# Nanobody design against ribonuclease P protein

The target was the ribonuclease P protein component from Cytophagales.

Target sequence: MRDCTFSKRERLHSKKLIKELFAKGSSFFLYPFKVIYLNQPNDTTHRLLVSVSKKKLRRAVDRNYIKRRVKEAYRLNKYVLEERGVPKKLIALIYVSQDLMGYREIEPKLKKILHKIPAAKNPTNE

Starting nanobody, numbered sequentially along the chain: EVQLVESGGGVVQPGGSLRLSCVASRIIKRLNVMAWYRQTPGNQRDWLATIDREGEKFYADSVKGRFTVSRDNAKNTVYLQMNSLRPEDTALYYCRDETRDYWGQGTLVTVSS

Backbone model:
Amino acid sequence: MRDCTFSKRERLHSKKLIKELFAKGSSFFLYPFKVIYLNQPNDTTHRLLVSVSKKKLRRAVDRNYIKRRVKEAYRLNKYVLEERGVPKKLIALIYVSQDLMGYREIEPKLKKILHKIPAAKNPTNE
Amino acid sequence: EVQLVESGGGVVQPGGSLRLSCVASRIIKRLNVMAWYRQTPGNQRDWLATIDREGEKFYADSVKGRFTVSRDNAKNTVYLQMNSLRPEDTALYYCRDETRDYWGQGTLVTVSS
């Protein structure tokens, strides 16, 4: 059975870590998301920040609609990271579309994002 | 019907510059989220740059600082200015409308001595 929970520990809320993620993280784009990630090899879980641009979706109800769908898609598909052996990361998913996309559009895009996040194969700290 | 047409590809020496254009059909009332990709044989298309309706720009790390995406809404055109070109930039370059999922036919860029 795949883990489909999304606990408080899996959420990225530390201002220090968010700053580090945006300053040092690697990024790619997969519309409608800008994706930023940063290795945290000593962490016990991946940590996710979901951000929705106020410039794109001005109503809070619309931003919350998107955030809920993105978090749900992550919760159901985060197993991809574990099956790929991806080292623990900070991950930001930044929704940059003016379109109010439904779950059926968001979920496949998120799954592709999870397959694209690099897996580190070599723990070469030494 | 062809919705997006790229042009401006060609042969250029390393360190050189090229400007690619992508003209959208006038039936497309206004440009949405537009992007540039490139592809070498046997590989997936790689994302390079995106420009949204408000002009906000996003770049892949591999081209940041060398490539600039821009748009001219009056001409229904998106541009990719490519500076400091390297042999590894040799590829077929595609324009894409991210909201309508239209692709152009591509324009070939060759960077060689």
């Amino acid at each position: 059975m795949r883990d489909c929970t999304f606990s408080k520990r899996e959420r990225l809320h530390s201002k220090k870590l968010i700053k580090e993620l945006f300053a040092k993280g690697s990024s790619f784009f997969l519309y409608p998301f800008k994706v930023i990630y940063l290795n945290q090899p000593n962490d016990t879980t991946h940590r996710l920040l979901v951000s929705v641009s106020k410039k794109k979706l001005r109503r809070a109800v619309d931003r919350n609609y998107i955030k809920r769908r993105v978090k749900e898609a992550y919760r159901l598909n985060k197993y991809v990271l574990e099956e790929r052996g991806v080292p623990k990361k900070l991950i930001a998913l930044i929704y940059v579309s003016q379109d109010l996309m439904g779950y059926r559009e968001i979920e496949p895009k998120l799954k592709k994002i999870l397959h694209k996040i690099p897996a580190a194969k070599n723990p070469t700290n030494e | 019907e062809v919705q997006l047409v790229e042009s401006g590809g060609g042969v250029v020496q390393p360190g050189g510059s090229l400007r690619l254009s992508c003209v959208a059909s006038r039936i497309i009332k206004r440009l949405n989220v537009m992007a540039w990709y490139r592809q070498t044989p046997g590989n997936q298309r790689d994302w390079l740059a995106t420009i949204d309706r408000e002009g906000e720009k996003f770049y892949a790390d591999s081209v940041k600082g060398r490539f600039t995406v821009s748009r001219d809404n009056a001409k229904n055109t998106v541009y990719l200015q490519m500076n400091s070109l390297r042999p590894e930039d040799t590829a077929l370059y595609y324009c894409r409308d991210e909201t309508r999922d239209y692709w152009g036919q591509g324009t070939l860029v060759t960077v060689s001595s």

All structures were computed, and every binding outcome was a prediction drawn from their interfaces, not a measurement.

## Step 1: F58->Y

The binder carrying F58->Y was predicted to roughly match its parent, the starting design, in binding the target. In CDR2, phenylalanine had rested against target F29 and V96, whereas tyrosine lay against K34 and V96. Its added hydroxyl made no hydrogen bond to the target, and the parent was kept.

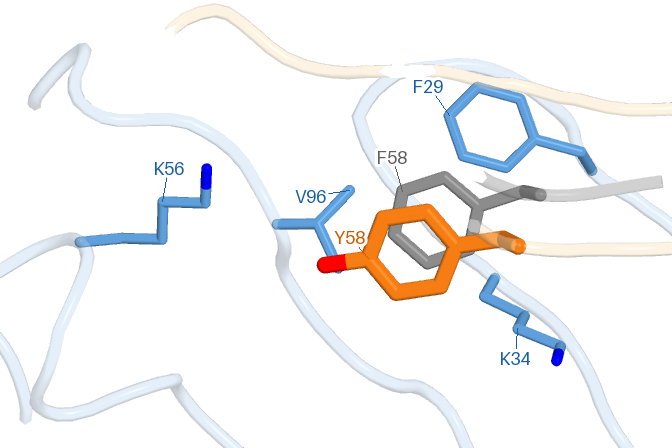
F58->Y near target F29, K34, K56 and V96, with the old side chain gray, the new one orange and target residues blue. Dashes in these pictures mark polar contacts in a single prediction; the discussion ignores those that don't recur across predictions.

## Step 2: E54->S/F58->Y/T99->K

The E54->S/F58->Y/T99->K variant was modelled to engage the target far more strongly than the parent, and replaced it. In CDR2, serine gave up glutamate's salt bridge to target K56 and hydrogen bond to Q98, while Y58 now hydrogen-bonded to K56. In CDR3, lysine kept threonine's contact with target Y31 and added a salt bridge to target D99. Binder E98 also reached target F29. Since F58->Y alone had been neutral, the gain presumably required at least one of the other replacements.

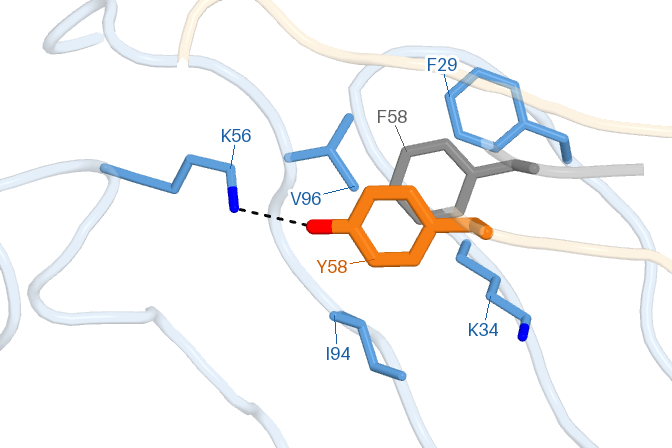
F58->Y among target F29, K34, K56, I94 and V96.

## Step 3: K29->R/E56->D

The K29->R/E56->D variant showed improved predicted binding and became the parent. Neither lysine nor arginine at CDR1 position 29 held a lasting contact with the target. In CDR2, glutamate had paired with target K56 alone, but the shorter aspartate formed salt bridges to both K55 and K56. Sharing one carboxylate between two lysines was a plausible source of the gain, although it was not tested separately.

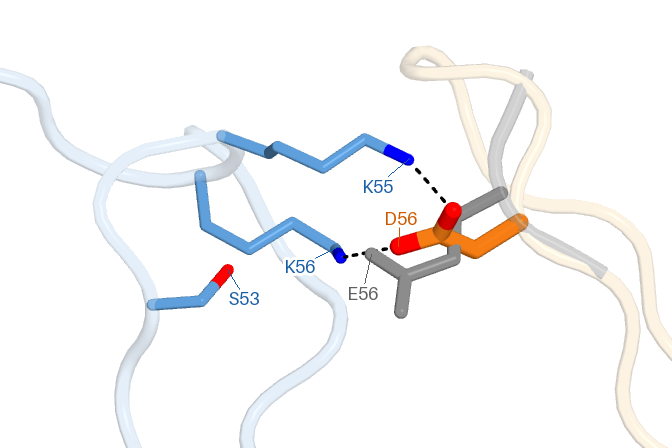
E56->D beside target S53, K55 and K56.

## Step 4: D52->Y/R53->Y

The D52->Y/R53->Y variant's computed affinity fell sharply, so the parent stayed. In CDR2, Y52 touched target F29, Y31, K56 and V96 and hydrogen-bonded to the V96 backbone, but lacked aspartate's salt bridge to K56. Y53 lost arginine's faint contact with target Q98 and D99, and binder Y58 lost its hydrogen bond to K56. The added aromatic contact apparently could not make up for weaker polar pairing around that lysine.

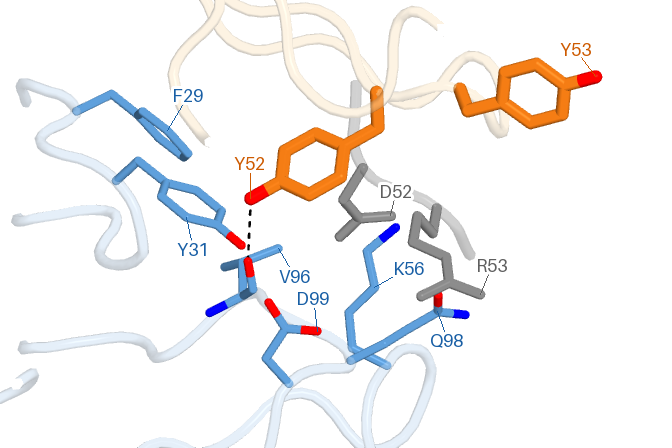
D52->Y/R53->Y with target F29, Y31, K56, V96, Q98 and D99.

## Step 5: D52->S/Y58->L

With D52->S/Y58->L, engagement was expected to be severely impaired, and the variant was set aside. Its placement on the target was too uncertain to assign new contacts. In the parent, both residues had bonded to target K56. Serine lacks aspartate's charge and leucine lacks tyrosine's hydroxyl, so the pair may have removed two supports at once.

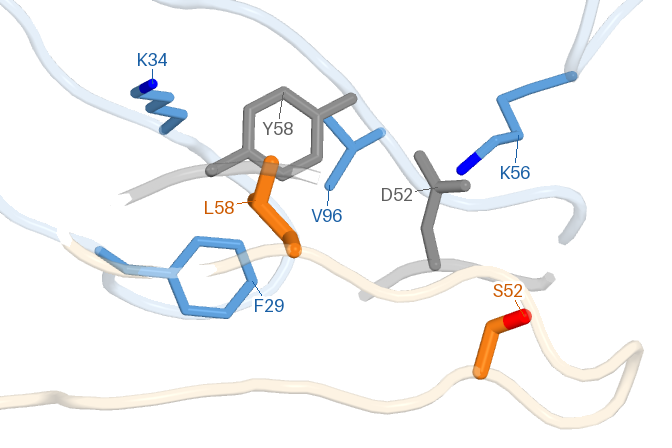
D52->S/Y58->L near target F29, K34, K56 and V96.

## Step 6: S54->H

Predicted binding strength for S54->H was far lower than for the parent, which was retained. Histidine preserved serine's contact with target K55 and added a hydrogen bond to Q98, while binder V33 lost touch with target V96. The larger ring may have shifted the binder, costing more than the extra bond provided.

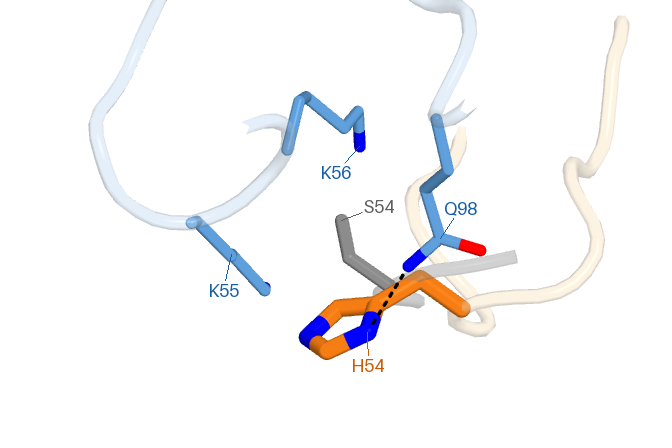
S54->H beside target K55, K56 and Q98.

## Step 7: R53->G

The binder carrying R53->G was predicted to outperform the parent, and took its place. Arginine in CDR2 had only grazed target Q98 and D99, and glycine just brushed Q98. Framework W47 gained contact with target K34, while binder K99 left target Y31. Removing a long cationic side chain near the target's lysines, or freeing the backbone, may have helped the loop settle.

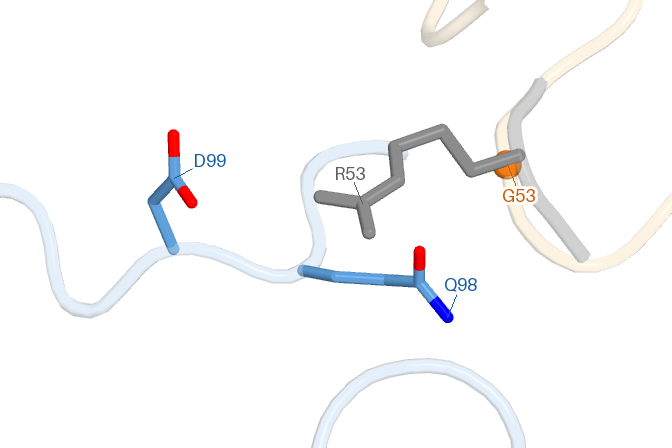
R53->G near target Q98 and D99.

## Step 8: T50->N/G53->P/Y58->W

The T50->N/G53->P/Y58->W variant was modelled to engage the target far less strongly than the parent, and was dropped. Within CDR2, asparagine touched target F29 as threonine had, and proline remained marginal to Q98. Tryptophan still covered target K34 and V96 but lacked tyrosine's hydrogen bond to K56. Binder V33, W47 and D52 also lost contacts. The missing bond and a stiffer loop were both possible causes.

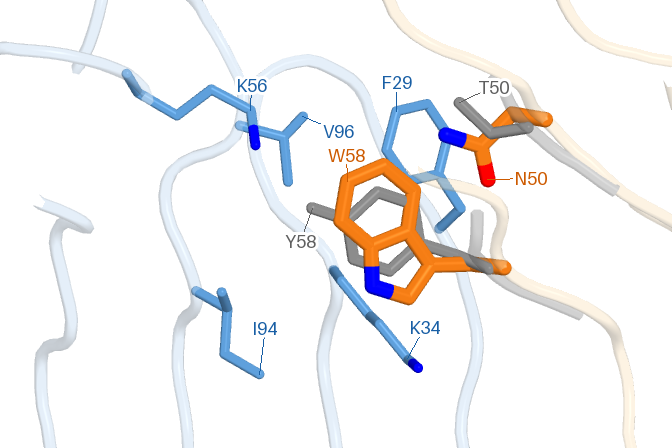
T50->N/Y58->W among target F29, K34, K56, I94 and V96.

## Step 9: G53->L/E98->F

The G53->L/E98->F variant showed greatly reduced predicted binding, leaving the parent in place. Leucine, like glycine, scarcely reached target Q98. In CDR3, phenylalanine met the same target rings as glutamate, F29 and Y31. Neither gained a partner, while binder V33, W47 and S54 lost contact with target V96, K34 and K55, respectively. The added hydrophobic bulk may have disturbed the fit.

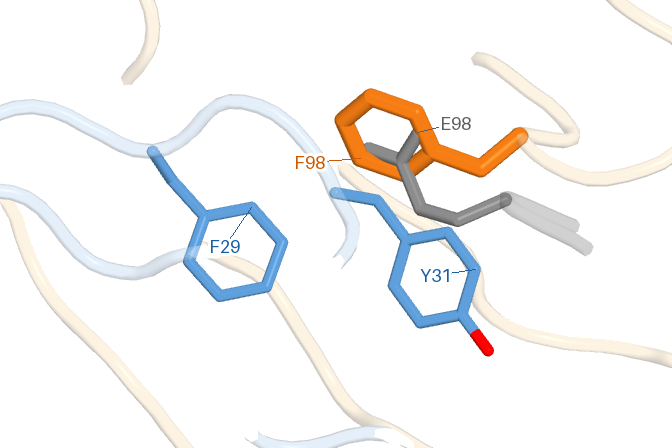
E98->F against target F29 and Y31.

## Step 10: E98->K

The E98->K variant's computed affinity dropped steeply, and it was not carried forward. Glutamate had lain against target F29 and Y31, but with lysine no reliable binding arrangement emerged. Charge reversal may have been unfavorable against this basic target, although E98 had formed no salt bridge to it and the contacts left the cause open.

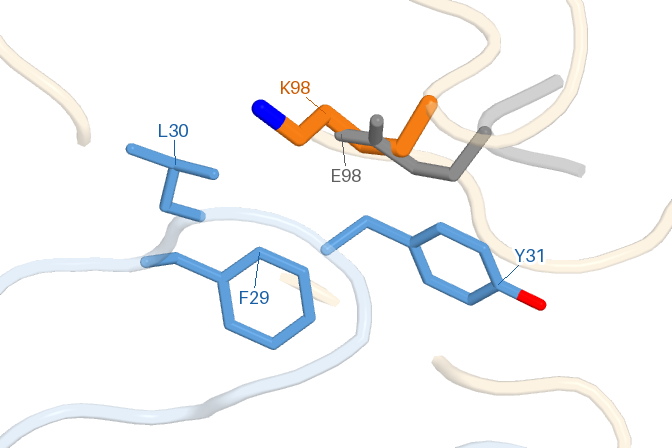
E98->K near target F29, L30 and Y31.

## Step 11: D52->W/S54->D/Y58->N

With D52->W/S54->D/Y58->N, engagement was expected to be much weaker, so the parent remained. Tryptophan lay against target F29 and V96, giving up the salt bridge to K56, which the new D54 formed instead. Asparagine kept only target K34, losing tyrosine's V96 contact and K56 hydrogen bond. Moving the negative charge along CDR2 did not appear to compensate for these losses.

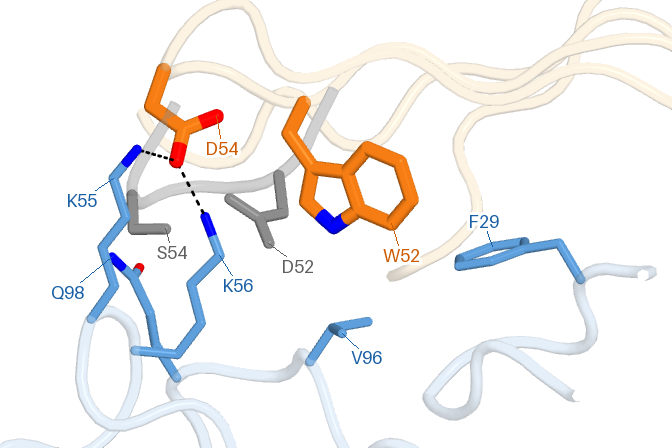
D52->W/S54->D with target F29, K55, K56, V96 and Q98.

## Step 12: V33->M/D52->Q/S54->Y

Predicted binding strength for V33->M/D52->Q/S54->Y was far below that of the parent, which was kept. In CDR1, methionine added target F29 to valine's partners, Y31 and V96. Glutamine exchanged aspartate's salt bridge for hydrogen bonds to target K56 and the V96 backbone. Y54 bonded to target Q98 in place of serine's contacts with K55 and K56, and binder Y58 lost its hydrogen bond. Neutral bonds were perhaps poor substitutes for the charge pair.

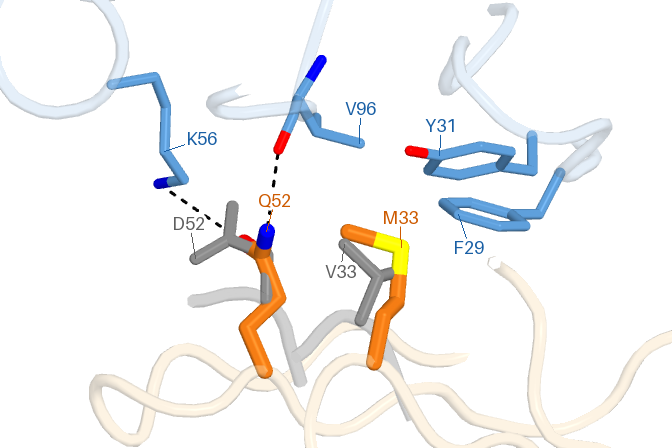
V33->M/D52->Q near target F29, Y31, K56 and V96.

## Step 13: G53->D/S54->W/K99->Y

The binder carrying G53->D/S54->W/K99->Y was predicted to fall far short of the parent, and was discarded. It could not be docked with confidence, so its contacts were unknown. Tyrosine could not reproduce lysine's salt bridge to target D99, and the enlarged CDR2 residues may have crowded the region near target K55, K56 and Q98.

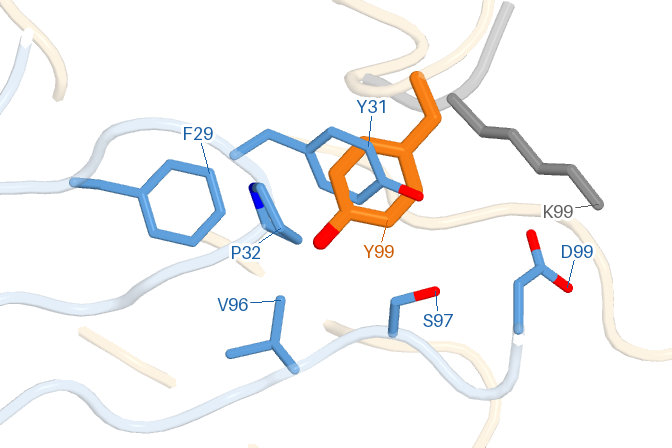
K99->Y, with the variant laid onto the parent's pose, near target F29, Y31, P32, V96, S97 and D99.

## Step 14: V33->S/G53->R

The V33->S/G53->R variant was modelled to engage the target much more weakly than the parent, which stayed. Serine kept valine's contact with target Y31 but lost V96. The restored arginine formed a salt bridge to target D99, yet binder W47, D52 and S54 each lost a contact with a target lysine. This agreed with the earlier preference for glycine, though a smaller, polar residue at binder position 33 may also have hurt.

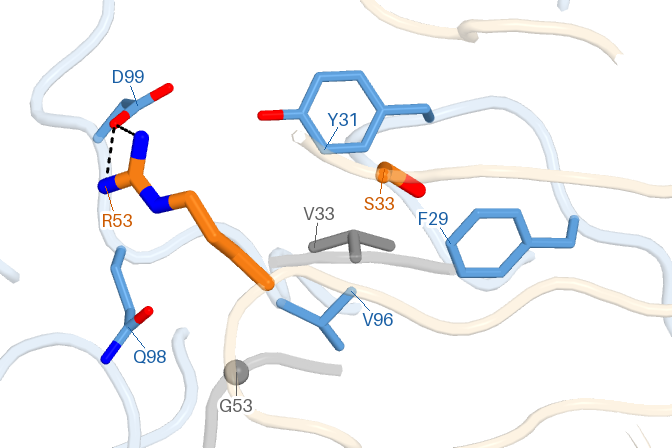
V33->S/G53->R with target F29, Y31, V96, Q98 and D99.

## Step 15: S54->D/D56->E

The S54->D/D56->E variant showed a large decline in predicted binding and was not adopted. D54 kept serine's contacts and added a salt bridge to target K56 and a hydrogen bond to Q98. E56 still paired with target K56 but lost K55. Three binder carboxylates now converged on one lysine, as in the starting design, and may have repelled one another.

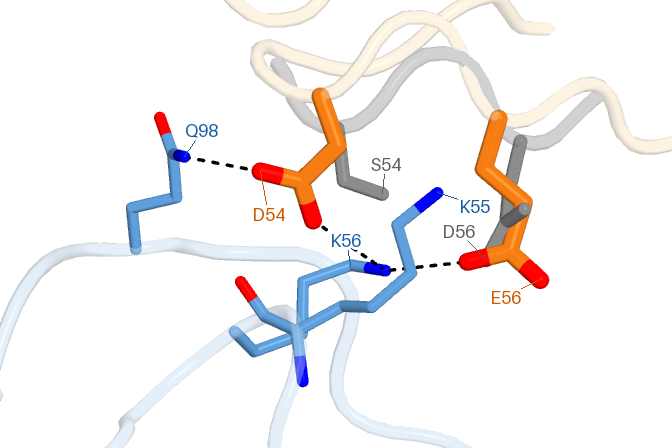
S54->D/D56->E beside target K55, K56 and Q98.

## Step 16: G53->L/D56->W

The G53->L/D56->W variant's computed affinity decreased markedly, and the parent was retained. Leucine made fuller contact with target Q98 than glycine had. Tryptophan leaned against target K55 but forfeited both of aspartate's salt bridges, and binder S54 lost contact with both lysines. Hydrophobic contact seemed a poor exchange for charge pairing here.

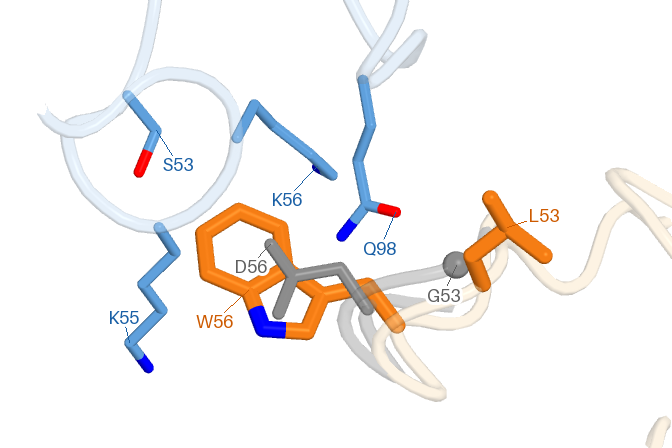
G53->L/D56->W near target S53, K55, K56 and Q98.

## What this target wants from a binder

The best design came from step 7 and carried K29->R/R53->G/E54->S/E56->D/F58->Y/T99->K. It was predicted to bind far better than the starting nanobody, with a confidently modelled interface.

Final sequence: EVQLVESGGGVVQPGGSLRLSCVASRIIRRLNVMAWYRQTPGNQRDWLATIDGSGDKYYADSVKGRFTVSRDNAKNTVYLQMNSLRPEDTALYYCRDEKRDYWGQGTLVTVSS

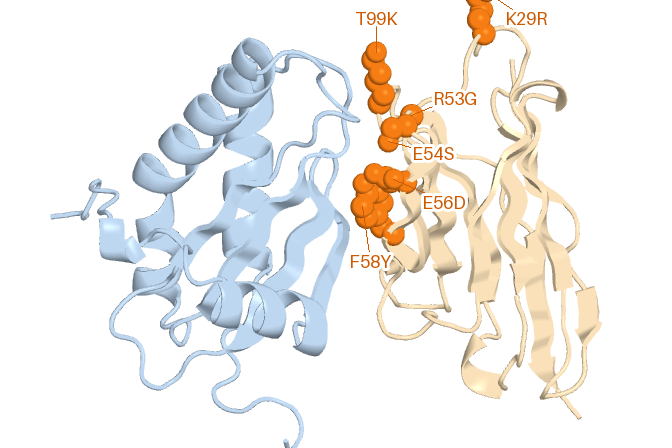
The final complex, with the target pale blue, the binder pale orange and side chains differing from the start as orange spheres.

The predictions favored a CDR2 arranged around the target's K55 and K56 loop. Binder D52 paired with K56, D56 paired with both lysines, and Y58 hydrogen-bonded to K56 while covering target K34 and V96. Between the aspartates, small neutral residues did best: glycine at 53 and serine at 54.

The target's aromatic patch of F28, F29 and Y31 was met by binder V33, W47, T50 and E98, which supplied a mix of nonpolar surface and modest polar side chains. Lysine at binder position 99 provided a positive partner for target D99. Many of these preferences were inferred from combined replacements, and W47 was never varied.

The predictions argued against bulk at binder positions 53 and 54, crowding a third acid onto target K56, losing either aspartate, and placing lysine at binder position 98. Extra contacts with target Q98 repeatedly accompanied weaker predicted binding, so preserving the fit around the two lysines appeared more useful than adding bonds nearby.